Designing a nanobody against a DUF192 protein

The target is a DUF192 domain-containing protein from Roseibium aggregatum, and the binder is a 117-residue nanobody.

Target sequence: MAAGGEIPLPTEDLTIATEKGPQQFTVEVAATDEQKAKGLMFRERMALNQGMLFLFQAAGERYFWMKNTPLSLDIIFIDDRGSIISIAEGTTPYSETVIPSQGAAKYVLELLAGTSRRLGIKPGDQVQSSSIK

Starting design: QVQLVESGGGLVQPGGSLRLSCAASRSIFRFIAMGWYRQAPGKERESVASHFVDGLTKYADSVKGRFTISRDNAKNTVYLQMNSLKPEDTAVYYCTTLEPHTGRRSWGQGTQVTVSS

The site spans target loop residues Y63, F64, W65, K67 and E96 to V98, helix residues D33, K36 and A37, and strand residues F54 and F56. Below, target residues are marked as such and all others are the binder's, numbered sequentially rather than by an antibody scheme.

All structures and effects on binding are computed, not measured. Each variant is made from, and compared with, the best design so far, called the working design.

1. Is R30P/E99R a favourable change? R30 in CDR1 grazes target W65, while E99 in CDR3 has no stable contact. Result: yes, it is predicted to be favourable, and becomes the working design. P30 rests against target W65, while R99 finds no steady partner. Proline's ring may suit the flat indole, though neither mutation is tested alone.

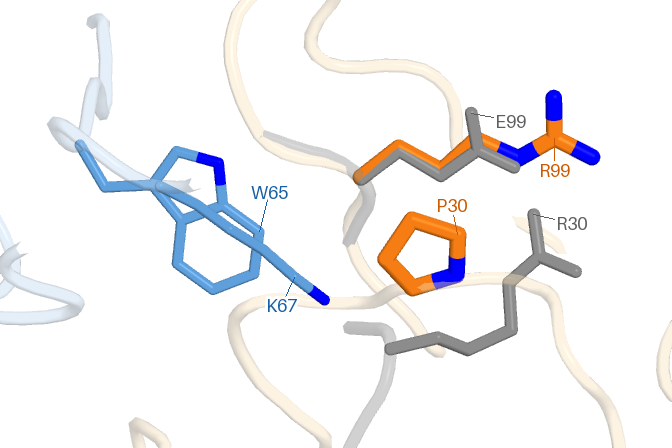
R30P/E99R beside target W65 and K67, with old side chains gray, new ones orange and target residues blue. Each close-up shows one of several predicted models, with close polar atoms joined by dashes; the description keeps to bonds found in a majority of the models.

2. How would the binder fare with V53H/H101F? V53 in CDR2 brushes target W65, E96 and V98. H101 in CDR3 touches target F64 and hydrogen-bonds to the target backbone at K36, Y63 and W65. Result: far worse, by prediction. H53 touches target W65 and hydrogen-bonds to target E96. F101 packs broadly but keeps only the backbone-to-backbone bond, and P30, K58 and T102 lose contacts. Extra packing may not repay the lost hydrogen bonds.

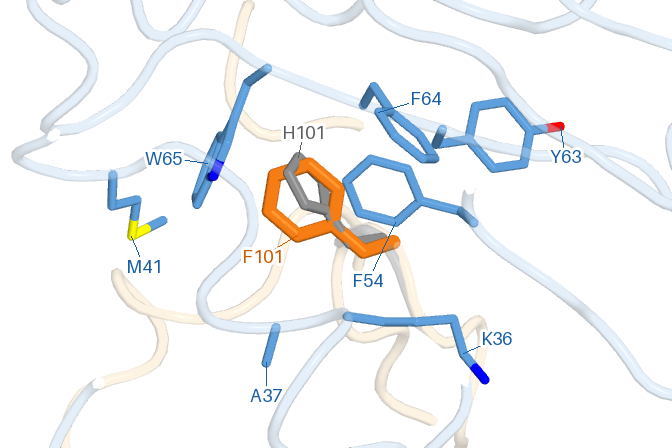
H101F among target K36, M41, F64 and W65.

3. Is binding gained or reduced with K58L/T102S? K58 in CDR2 hydrogen-bonds to target Y63, and T102 in CDR3 lies against target D33 and A37. Result: predicted binding is reduced. L58 touches target Y63 without the bond, while S102 trades target A37 for K36. Losing either lysine's amine or threonine's methyl group could be responsible.

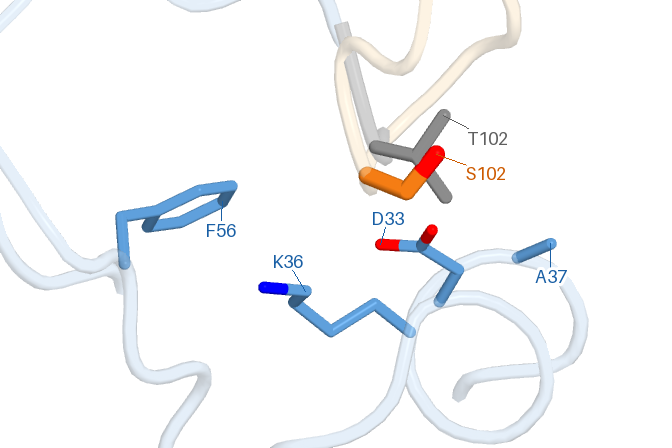
T102S beside target D33, K36 and A37.

4. Would I32W/L98Y be worth keeping? I32 in CDR1 nestles against target Y63, W65 and V98, and L98 in CDR3 also meets target Y63. Result: no, modelled binding declines sharply. Y98 touches target R62 and Y63, but W32 has no stable contact, P30 leaves target W65 and D54 leaves target V98. The larger rings probably fit poorly here.

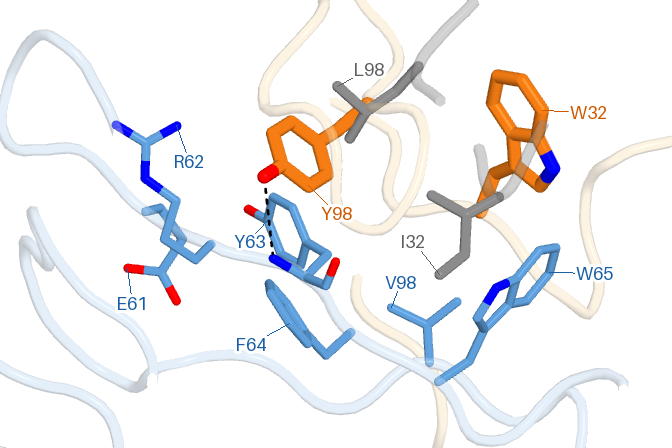
I32W/L98Y with target R62, Y63, W65 and V98.

5. Is the D54I/T102L variant a stronger binder? D54 in CDR2 touches target V98 and hydrogen-bonds to its backbone, while T102 meets target D33 and A37. Result: no, it is predicted to be far weaker. No reliable binding arrangement emerges. Isoleucine cannot replace aspartate's side-chain hydrogen bonding, and leucine may crowd the target helix.

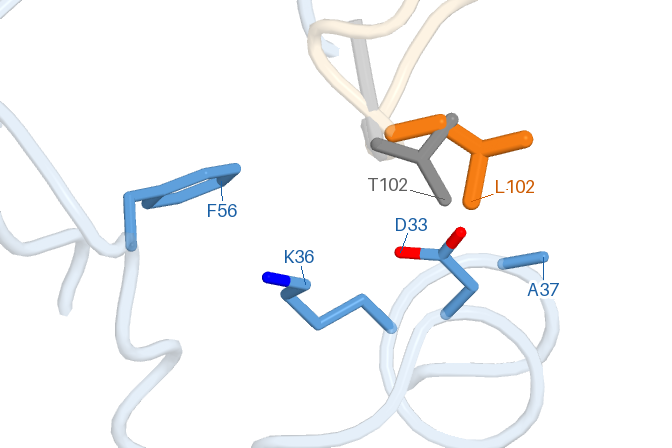
T102L near target D33, K36 and A37.

6. Does V53K/P100A favour binding? V53 only skims target W65, E96 and V98, while P100 in CDR3 leans on target W65. Result: yes, the prediction is favourable, and both mutations join the working design. K53 forms a salt bridge with target E96. A100 still meets target W65, although P30 loosens from it. The new charge pair is a plausible cause, but alanine may contribute.

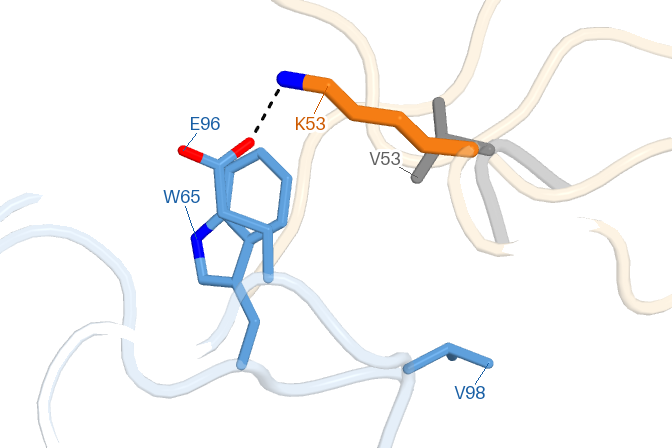
V53K beside target W65, E96 and V98.

7. How would I32Y/D54S compare with the working design? I32 contacts target Y63, W65 and V98, while D54 touches target T97 and V98 and bonds to the latter's backbone. Result: it is expected to fare far worse. The binder cannot be placed with confidence. Tyrosine may be too bulky, and serine too short to reach the backbone.

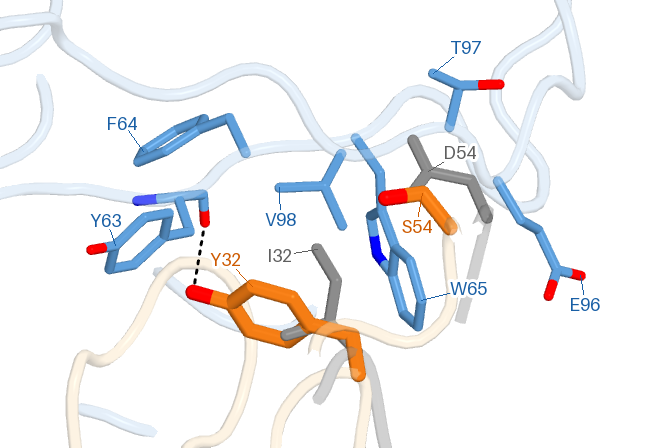
I32Y/D54S with target Y63, W65, T97 and V98.

8. Does F52L/L56E raise or lower binding? In CDR2, F52 lies against target Y63 and V98, and L56 also touches that valine. Result: computed binding falls steeply. L52 keeps only target Y63, E56 has no steady partner, and the binder shifts, breaking D54's bond to the target backbone. Reduced nonpolar cover around target V98 may explain the slip.

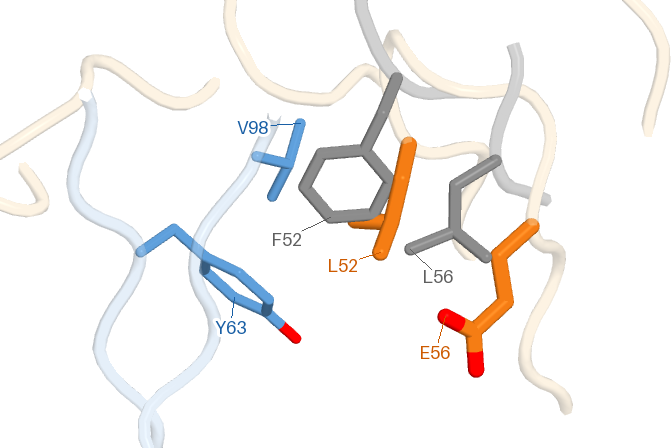
F52L/L56E beside target Y63 and V98.

9. Is P30D/H101N worth adopting? P30 now just grazes target W65, while H101 touches target F64 and bonds to the target backbone at K36, Y63 and W65. Result: no, predicted binding declines. D30 gains a salt bridge with target K67, and N101 preserves histidine's interactions, so the contacts do not explain the decline.

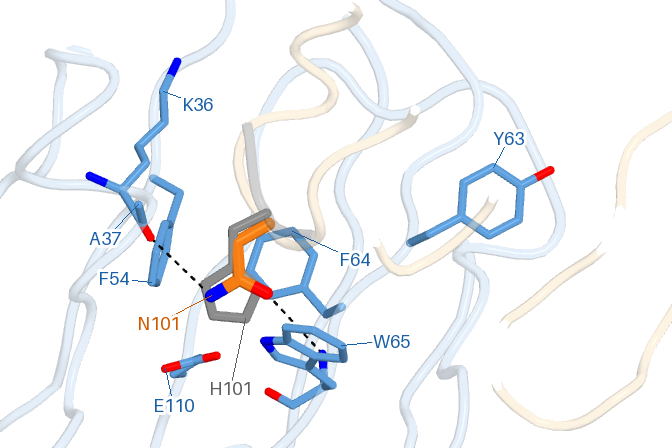
H101N among target K36, Y63, F64 and W65.

10. Does F52I/T102N make a stronger binder? F52 rests on target Y63 and V98, and T102 on target D33, K36 and A37. Result: no, it is modelled as weaker. The binder sits differently, with I52 lacking stable contact and N102 touching target F54 and F64 and hydrogen-bonding to target W65. Losing the aromatic ring, adding an amide, or both may drive the rearrangement.

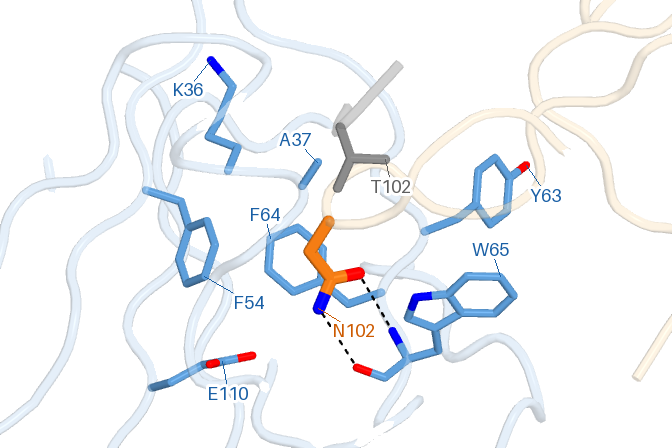
T102N near target F54, F64 and W65, with the earlier binder laid onto the variant's pose.

11. Is K53W/H101N a favourable change? K53 pairs with target E96, while H101 meets target F64 and bonds to the target backbone at K36, Y63 and W65. Result: no, the prediction is unfavourable. W53 touches target W65 and replaces the salt bridge with a hydrogen bond, while N101 loses the bond to target W65. These losses may outweigh a new salt bridge between R99 and target E34.

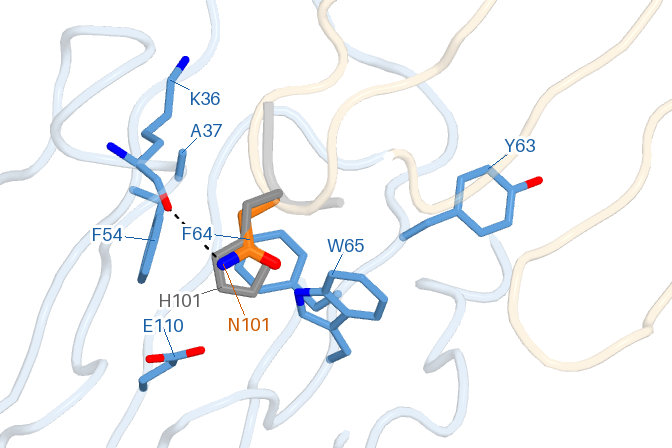
H101N beside target K36, Y63, F64 and W65.

12. How would a binder carrying I32A/F52K fare? Both original residues touch target Y63 and V98, and I32 also reaches target W65. Result: far worse, by prediction. No dependable pose is found. Shrinking one side chain and charging the other probably dismantles their shared hydrophobic patch.

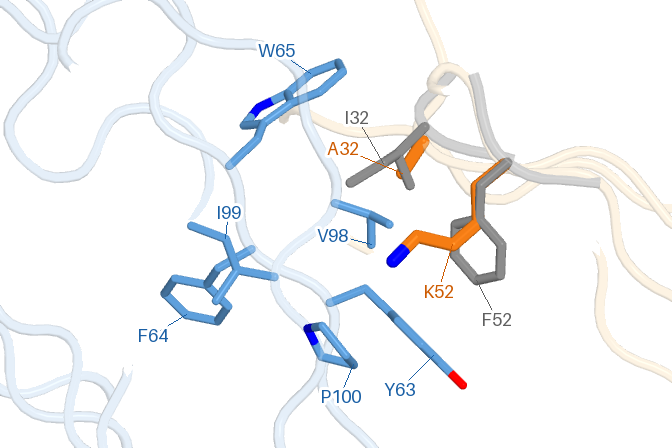
I32A/F52K near target Y63, W65 and V98, with the variant laid onto the earlier pose.

13. Is binding gained or reduced with A100P/R105F? A100 touches target W65, while R105 in CDR3 has no lasting contact. Result: expected binding is greatly reduced. The binder's placement becomes uncertain. Earlier designs accommodated P100, which casts suspicion on R105F or the combination, but the contacts offer no explanation.

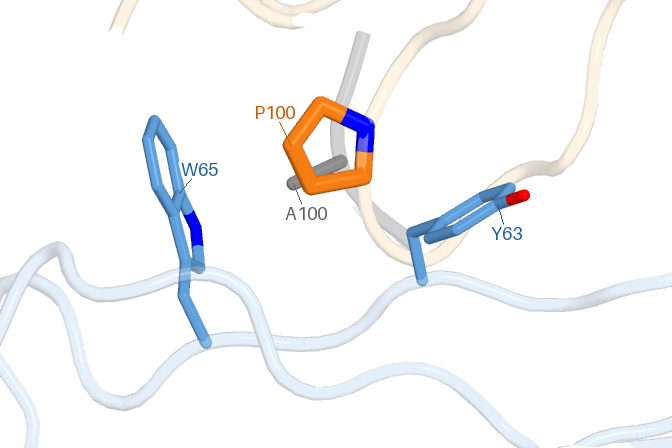
A100P beside target Y63 and W65.

14. Would F31Y/L98F be worth keeping? F31 in CDR1 brushes target W65, and L98 sits against target Y63. Result: no, predicted binding drops sharply. F98 still meets target Y63, but Y31 has no steady contact and D54 leaves target T97. As in variant 4, a ring at binder position 98 may fit poorly, though neither variant isolates it.

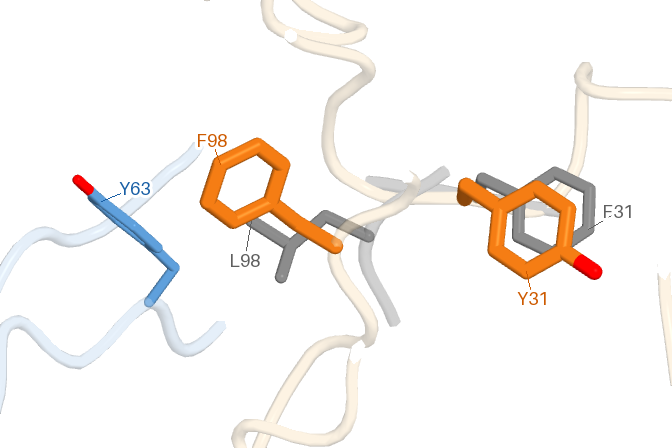
F31Y/L98F with target Y63.

15. Is the F29S/L56T variant a stronger binder? F29 in CDR1 has no stable contact, and L56 rests on target V98. Result: yes, it is predicted to be stronger, and becomes the working design. S29 remains without a partner, T56 only grazes target V98, and K53 comes near the like-charged target K67. These contacts do not account for the gain.

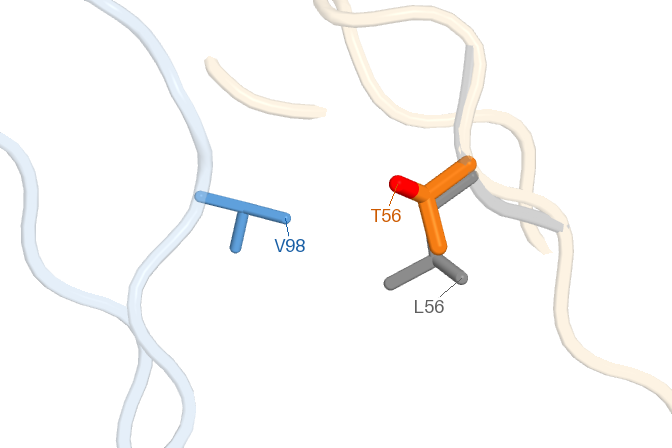
L56T beside target V98.

16. Does I32Y/T102I favour binding? I32 meets target Y63, W65 and V98, and T102 touches target D33 and A37. Result: no, the prediction is strongly unfavourable. I102 retains the helix contacts, but Y32 keeps only target W65, and D54 detaches from target T97 and V98. As in variant 4, bulk at binder position 32 may push CDR2 away.

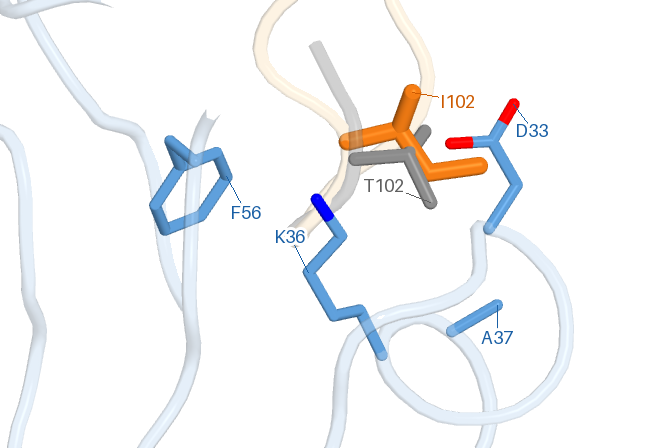
T102I near target D33, K36 and A37.

The best design overall carries F29S/R30P/V53K/L56T/E99R/P100A, from variants 1, 6 and 15. It is predicted to bind far better than the start, and its interface is modelled with confidence.

Final design: QVQLVESGGGLVQPGGSLRLSCAASRSISPFIAMGWYRQAPGKERESVASHFKDGTTKYADSVKGRFTISRDNAKNTVYLQMNSLKPEDTAVYYCTTLRAHTGRRSWGQGTQVTVSS

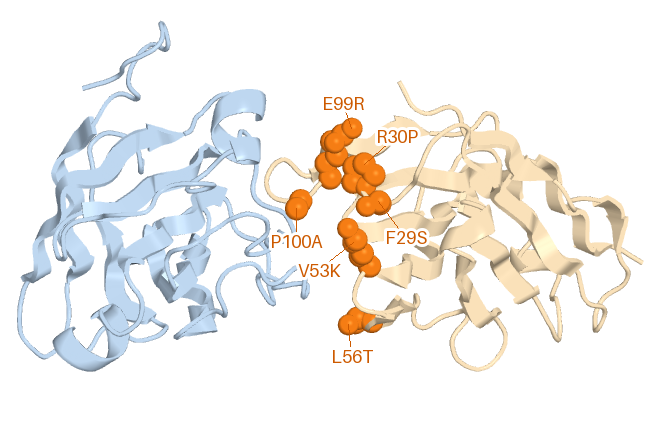
The final complex, with the target pale blue, the binder pale orange and side chains that differ from the start as orange spheres.

What does this target want from a binder? Because mutations came in pairs, preferences at single positions are inferences. The predictions favour a hydrophobic centre of I32, F52 and L98 around target Y63, extending to target W65 and V98. That means medium aliphatic side chains at binder positions 32 and 98 and an aromatic ring at 52, with the small A100 against target W65.

Around this centre, they favour well-placed polar groups: K53 pairing with target E96, D54 bonding to the backbone of target V98, K58 bonding to target Y63, and H101 bonding to the target backbone. T102 fits against the target helix, where R104, never varied, forms a salt bridge with target D33.

The predictions argue against aromatic rings at binder positions 32 and 98, removing the ring at 52, and replacing D54, K58, H101 or T102, particularly where a hydrogen bond is given up for nonpolar bulk.